The binder in this exercise covers a helix near the C-terminal end of its target, along with parts of the neighbouring loops, a surface where charged side chains lie among aromatic and aliphatic ones. The target is a protein from Lunatimonas that contains a response regulator receiver domain, and the binder is a nanobody of 117 residues. All structures and outcomes here are computer predictions, and none has been measured.

Target sequence: MKSTFSTLIVDDDKLALHYIMRRAKETLIPGDFHVAENGKEAIDKLEDLSDDTDQVLVLLDLNMPVMTGWDFLDLLTGKPYKEKTLVVIVTSSTSQIDKDRSKKYKEVIGYIEKPLATETLREVLYLFDNNLIVTKPD

Starting nanobody sequence: QVQLVESGGGLVQPGGSLRLSCAASRSSISTYIVGWYRQAPGKERESVASHFVYLPNRYADSVKGRFTISRDNAKNTVYLQMNSLKPEDTAVYYCTTYDPVTRRDSWGQGTQVTVSS

Here is the predicted structure of the unmutated complex.
């Protein structure tokens, strides 16, 4: 049976995409991994993934050209697939203002400062295990 | 194969306080996510508090500001300080650990907390 879970990594820096992908795979998240280099590509891919999967995890950078991570989150708020989407922000910002702003989005389940540590992501995923990851035995 | 033993439960009046303890043995819990769940009669088991290694602690909305989870890695022990207790806090409380690498959990046998006049 195909996985009902997919992961989308969004970052305009190709080296960051590679690094984050490696860290995320170390957590043994089931399902396929996808990348997007900007918010527009991310929204398009998320819409396609939402048709094919029960849940999508988005690892989202905030600071991107053209369409920021905040712009992505604002667009997601108006989409029907918002309810099957969970977001972990992965960003260089240590700002409490950004952390507080992120709490206003229901789909945001974590805020991780770069560099992404596998151990920190594991704890974020545990917190929402019942909502996201199909790791429970049938 | 962590072994967990809870203590500190009992009968208390509304507004009172209790401190639950959970002694872990057979393995160190220093890298584990640890926490407390509770199950009231006729209800589903629910998370009360979680203590993380890298993230801030998390509490159920119904206990925020009243309960505090802590751990002492040197004693391999987890605590739940329960203040301003209400009748709706009546439940069996379970200590839990979760190894985020193996995705395995361990549970104690539970300790009864009863808040009643």
């Amino acid at each position: 049976m195909k996985s009902t879970f997919s992961t989308l990594i969004v970052d305009d820096d190709k080296l960051a995409l590679h690094y984050i992908m490696r860290r995320a795979k170390e957590t043994l998240i089931p399902g396929d991994f996808h990348v997007a280099e900007n918010g527009k590509e991310a929204i398009d891919k998320l819409e396609d993934l939402s048709d094919d999967t029960d849940q999508v995890l988005v690892l989202l950078d905030l600071n991107m050209p053209v369409m920021t991570g905040w712009d992505f989150l604002d667009l997601l708020t108006g989409k029907p697939y918002k309810e099957k989407t969970l977001v972990v922000i992965v960003t260089s910002s240590t700002s409490q203002i950004d952390k507080d702003r992120s709490k206003k989005y229901k789909e945001v389940i974590g805020y991780i400062e770069k560099p992404l540590a596998t151990e920190t992501l594991r704890e974020v995923l545990y917190l929402f295990d019942n909502n996201l990851i199909v790791t429970k035995p049938d | 194969q962590v072994q967990l033993v809870e203590s500190g439960g009992g009968l208390v009046q509304p507004g009172g306080s209790l401190r639950l303890s959970c002694a872990a043995s057979r393995s160190s819990i220093s890298t584990y996510i640890v926490g407390w769940y509770r199950q009231a009669p006729g209800k589903e088991r629910e998370s009360v508090a979680s203590h993380f290694v890298y993230l801030p602690n998390r509490y159920a909305d119904s206990v925020k500001g009243r309960f505090t989870i802590s751990r002492d890695n040197a004693k391999n022990t987890v605590y739940l300080q329960m203040n301003s207790l209400k009748p709706e806090d009546t439940a069996v409380y379970y200590c839990t650990t979760y190894d985020p690498v193996t995705r395995r959990d361990s549970w104690g046998q539970g300790t009864q907390v009863t808040v009643s006049s």

Residues are numbered sequentially along each chain, without an antibody numbering scheme. Every swap is in the nanobody, and each mutant is built on and compared with the running best, which at first is the starting design.

What does p.Arg103Thr do? The binder's Arg103, in CDR3, lies against the target's Leu28 and hydrogen-bonds to the backbone of Thr27 and Leu28. The mutant is strongly disfavored by the calculation. No reliable binding arrangement emerges, so there are no new contacts to describe. Threonine is probably too short to reach the loop that arginine's long, flexible side chain touches.

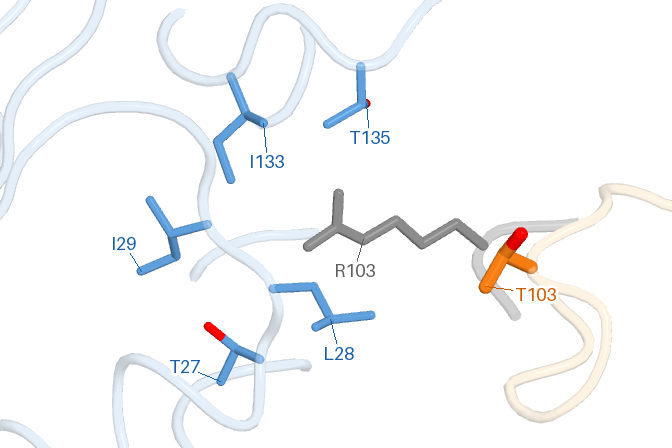
The p.Arg103Thr swap is overlaid near target Thr27, Leu28 and Ile29, with the old side chain gray, the new one orange and the target's residues blue. Here and below, any dashes link polar atoms that lie close in one sampled model; the text goes by what most predictions agree on, which may be fewer bonds.

How does p.Phe52Val fare? Phe52, in CDR2, rests against Glu123, Tyr126 and Leu127 of the target helix. The calculation disfavors this swap by a wide margin, and the nanobody cannot be placed with any certainty. Valine is also hydrophobic, but it likely lacks the breadth to bridge successive turns of the helix as the ring does.

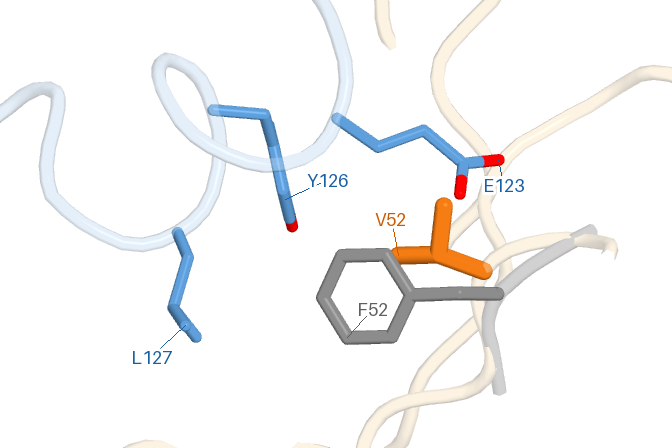
An overlay shows p.Phe52Val beside target Glu123, Tyr126 and Leu127.

What follows from p.Val53Asp? Val53, next along CDR2, uses its backbone to hydrogen-bond with the target's Glu123. Aspartate here is heavily disfavored, leaving no trustworthy model of the complex. A plausible reason is repulsion, since the swap puts a negative charge close to the glutamate that this stretch of backbone holds.

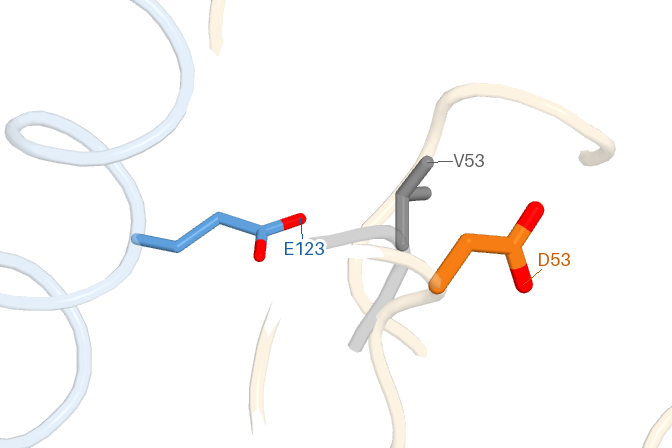
An overlay shows p.Val53Asp with target Glu123.

And what of p.Tyr54Arg? The binder's Tyr54 lies along the target's Glu119 and Glu123, and its backbone hydrogen-bonds to Glu123. The calculation has no real preference between the two designs, so the running best stays. The mutant, however, sits differently on the target. Arg54 makes a backbone hydrogen bond to Asp129, bonds to the backbone of Leu132 and leans on that leucine. Because the arrangement changes, the tie does not show that arginine can do tyrosine's original job.

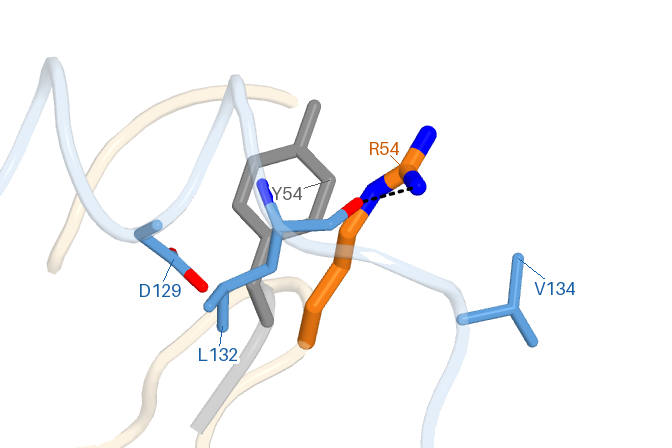
The p.Tyr54Arg swap appears in an overlay with target Asp129, Leu132 and Val134.

How does the design respond to p.Leu55Tyr? Leu55 of CDR2 nestles against the target's Glu123 and Val124, and it too offers a backbone hydrogen bond to Glu123. This mutant is sharply disfavored, and its position on the target is unresolved. A rigid ring with a polar tip may fit poorly in a space that suits leucine, disturbing the backbone bond as well.

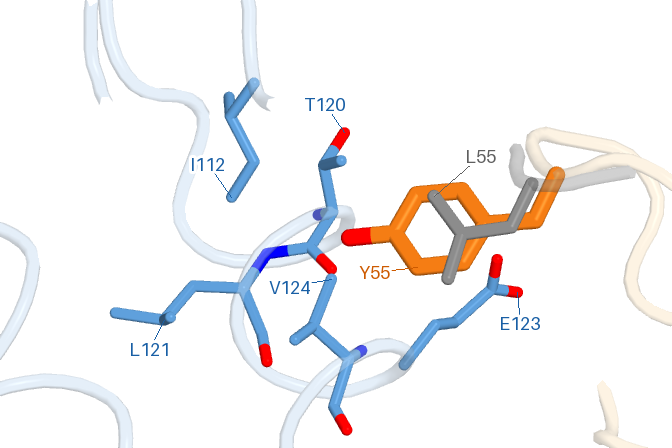
An overlay places p.Leu55Tyr among target Ile112, Thr120, Glu123 and Val124.

What happens with p.Tyr98Ser? The binder's Tyr98, in CDR3, touches the target's Tyr126. The calculation plainly disfavors serine, though less severely than the earlier losing swaps, and it yields no dependable set of contacts. Serine keeps a hydroxyl but gives up the ring, which suggests that the ring's surface and reach matter here.

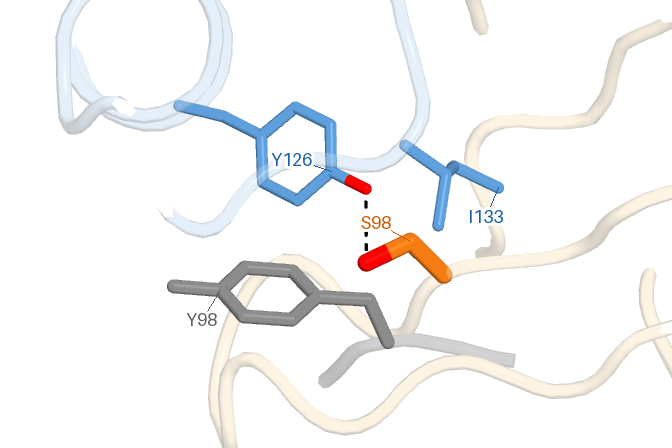
The p.Tyr98Ser swap is shown with target Tyr126 and Ile133.

Where does p.Ile33Tyr lead? Ile33, in CDR1, sits against the target's Glu123 and Tyr126. The result is a mutant that is greatly disfavored, with no convincing placement on the target. The binder's Phe52 already contacts these same residues, so another large ring may crowd the site.

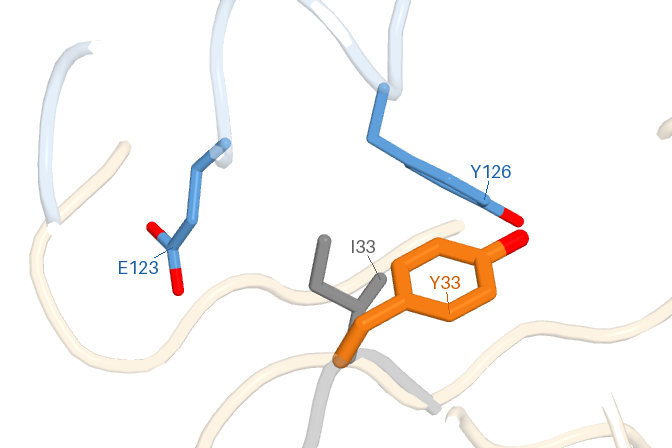
An overlay shows p.Ile33Tyr next to target Glu123 and Tyr126.

What comes of the pair p.Val53Gly/p.Arg103Asp? In the running best, Val53 bonds through its backbone to the target's Glu123, while Arg103 reaches Thr27 and Leu28. Together the swaps are strongly disfavored, and the modelled complex is too uncertain to read. Glycine may loosen CDR2, and aspartate both shortens the side chain at 103 and reverses its charge. Either could be responsible, and this mutant cannot separate them.

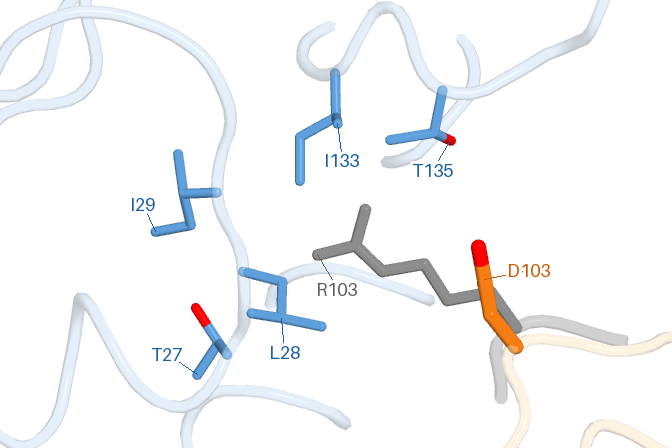
An overlay shows the p.Arg103Asp swap near target Thr27, Leu28 and Ile29.

How does p.Tyr98Val/p.Val101Glu compare? Both positions are in CDR3, where Tyr98 meets the target's Tyr126 and Val101 only grazes Arg122. The calculation clearly disfavors the pair. Glutamate could in principle pair with Arg122, but there is no reliable structure in which to check. Losing the ring at 98 is a reasonable suspect, given the serine mutant, although the share of each swap is unknown.

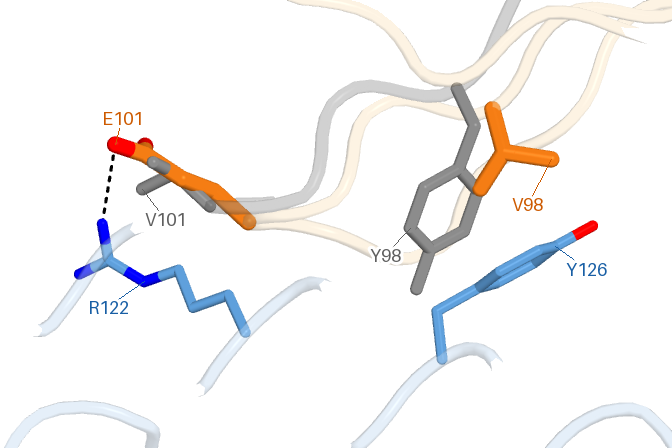
The p.Tyr98Val/p.Val101Glu swaps are shown with target Arg122 and Tyr126.

What is the effect of p.Val53Thr? Val53 still contributes its backbone hydrogen bond to the target's Glu123. This mutant is clearly favored by the calculation and becomes the running best, so Thr53 is carried forward. Threonine makes the same backbone bond, so its contacts do not explain the gain. It keeps valine's branched shape while adding an uncharged hydroxyl, which may suit the polar surroundings of a glutamate without the repulsion expected from aspartate.

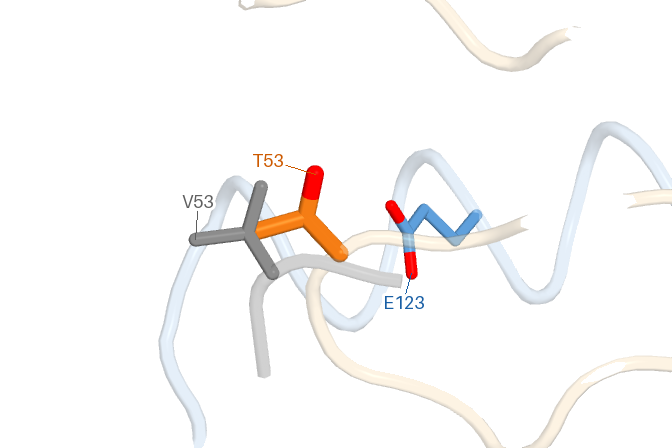
The p.Val53Thr swap is shown with target Glu123.

What does p.Arg58Met/p.Val101Ala bring? In the new running best, Arg58 of CDR2 lies against the target's Leu127 and hydrogen-bonds to the backbone of Leu132, while Val101 touches Arg122. The pair is neither favored nor disfavored, and it is not carried forward. The nanobody adopts another orientation, with Met58 against the target's Leu28 and Pro30 and Ala101 making no lasting contact. The new hydrophobic contacts may offset those lost, but the shift makes it hard to judge either position alone.

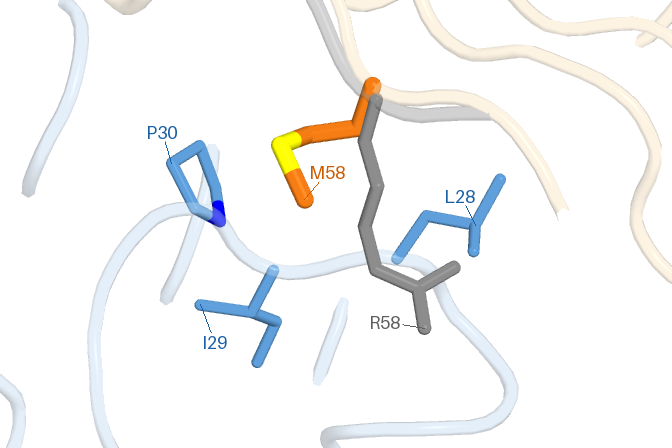
The p.Arg58Met swap appears in an overlay with target Leu28, Ile29 and Pro30.

How does p.Phe52Leu/p.Thr53Gly turn out? Phe52 spans the target's Glu123, Tyr126 and Leu127, and the backbone of Thr53 bonds to Glu123. The calculation heavily disfavors the combination and settles on no credible complex. Leucine offers less flat surface than phenylalanine, and glycine may make the loop too flexible. Neither swap is tested alone, so the loss belongs to the pair.

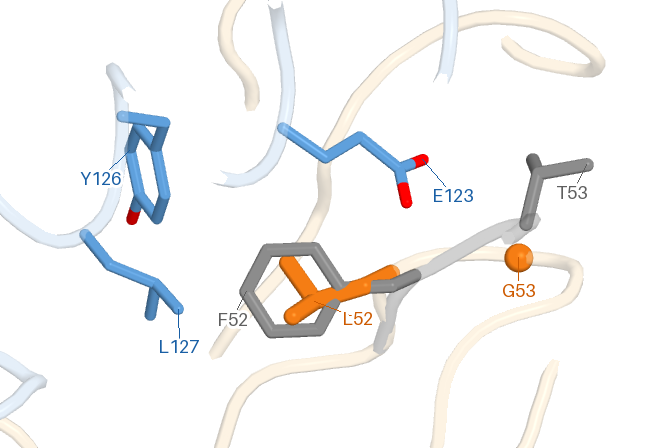
An overlay shows p.Phe52Leu/p.Thr53Gly with target Glu123, Tyr126 and Leu127.

What about p.Leu55Trp? Leu55 retains its contacts with the target's Glu123 and Val124, including the backbone bond to Glu123. Tryptophan is disfavored by a large margin, with no well-defined way of binding. Taken with the tyrosine mutant, this suggests that the site has little room for a bulky aromatic group.

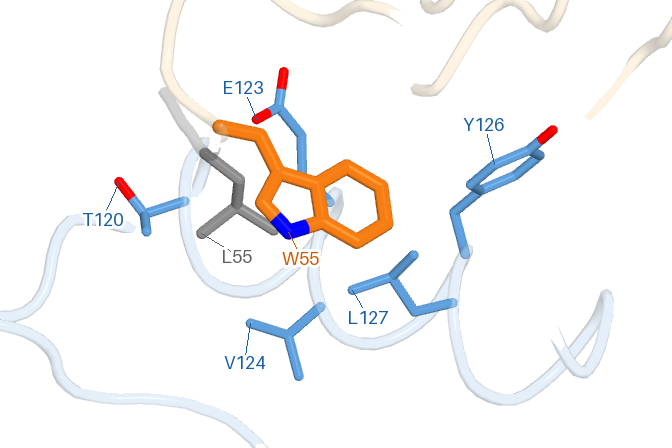
An overlay places p.Leu55Trp near target Thr120, Glu123, Val124 and Leu127.

And how does p.Leu55Glu do? The same leucine, lying against the target's Glu123 and Val124, now gives way to a charged residue of similar size. The calculation strongly disfavors it, and the interface is again uncertain. Bulk alone therefore seems unable to explain this position. A carboxylate is a poor partner for Val124 and probably repels Glu123, so the swaps tried here point to a need for both moderate size and nonpolar character.

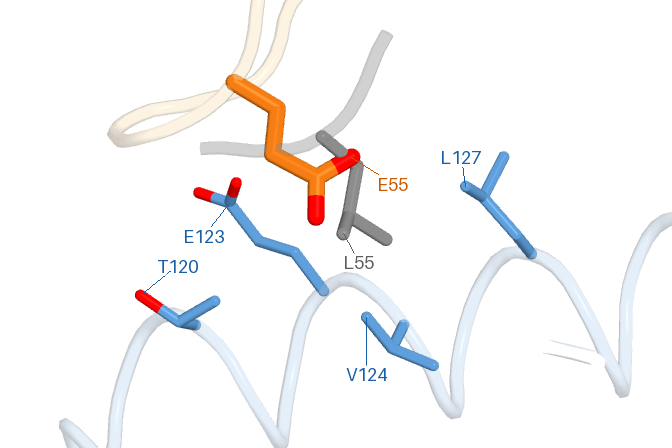
The p.Leu55Glu swap is shown with target Thr120, Glu123, Val124 and Leu127.

What results from p.Val34Met/p.Pro56Asn? Neither Val34 in CDR1 nor Pro56 in CDR2 keeps a consistent contact with the target. This mutant is strongly favored by the calculation, and both swaps join the running best. Asn56 rests against the target's Ile109 and forms a backbone-to-backbone hydrogen bond with it, while Met34 makes no persistent contact. Elsewhere, the binder's Arg103 gains contact with Leu125 and loses its bond to the Thr27 backbone, and Val101 leaves Arg122.

Proline has no backbone NH and restricts a loop's shape, so replacing it may let CDR2 pair with the target's backbone. Met34 could also help by adjusting the nanobody's internal packing. With no mutant separating the swaps, the credit goes to the pair.

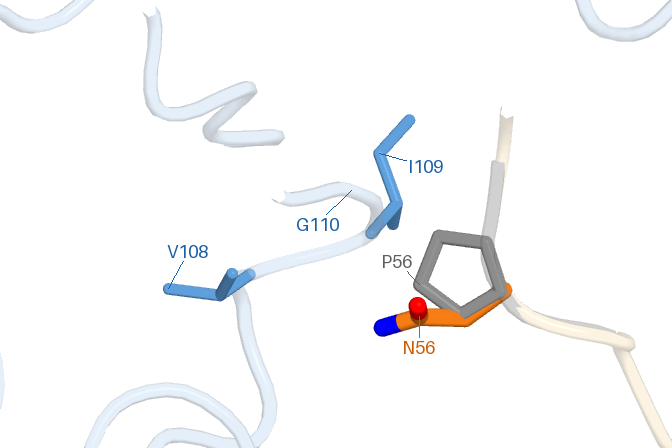
An overlay shows the p.Pro56Asn swap beside target Val108, Ile109 and Gly110.

The best design overall is thus p.Val34Met/p.Val53Thr/p.Pro56Asn. The calculation favors it far above the starting design and predicts its interface with confidence.

Final nanobody sequence: QVQLVESGGGLVQPGGSLRLSCAASRSSISTYIMGWYRQAPGKERESVASHFTYLNNRYADSVKGRFTISRDNAKNTVYLQMNSLKPEDTAVYYCTTYDPVTRRDSWGQGTQVTVSS

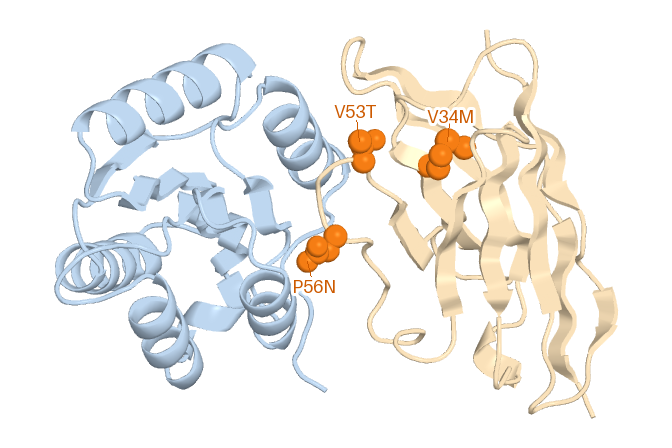
The whole final complex is shown with the target pale blue, the binder pale orange and the side chains that differ from the start as orange spheres.

For this target, the predictions favor a binder centred on the helix bearing Glu123, Tyr126 and Leu127. The backbone of binder residues 53 to 55 holds Glu123, with small, uncharged threonine preferred at 53 and leucine at 55 against Val124. Compact Ile33 and aromatic Phe52 and Tyr98 surround the target's Tyr126, and in the final model Tyr98 also hydrogen-bonds to Asp129. A long, positive side chain appears to suit 103, where arginine ends up against Leu125 and in a salt bridge with Asp129. Asn56, favored in company with Met34, extends the interface to Ile109. Tyr54, Arg58 and Pro100 complete the modelled interface, although mutants that alter 54 or 58 hold level in different orientations.

The predictions argue against acidic side chains at 53 or 55, large rings at 33 or 55, and small replacements at 52, 98 or 103. Glycine at 53 also looks unpromising, though it appears only alongside other swaps.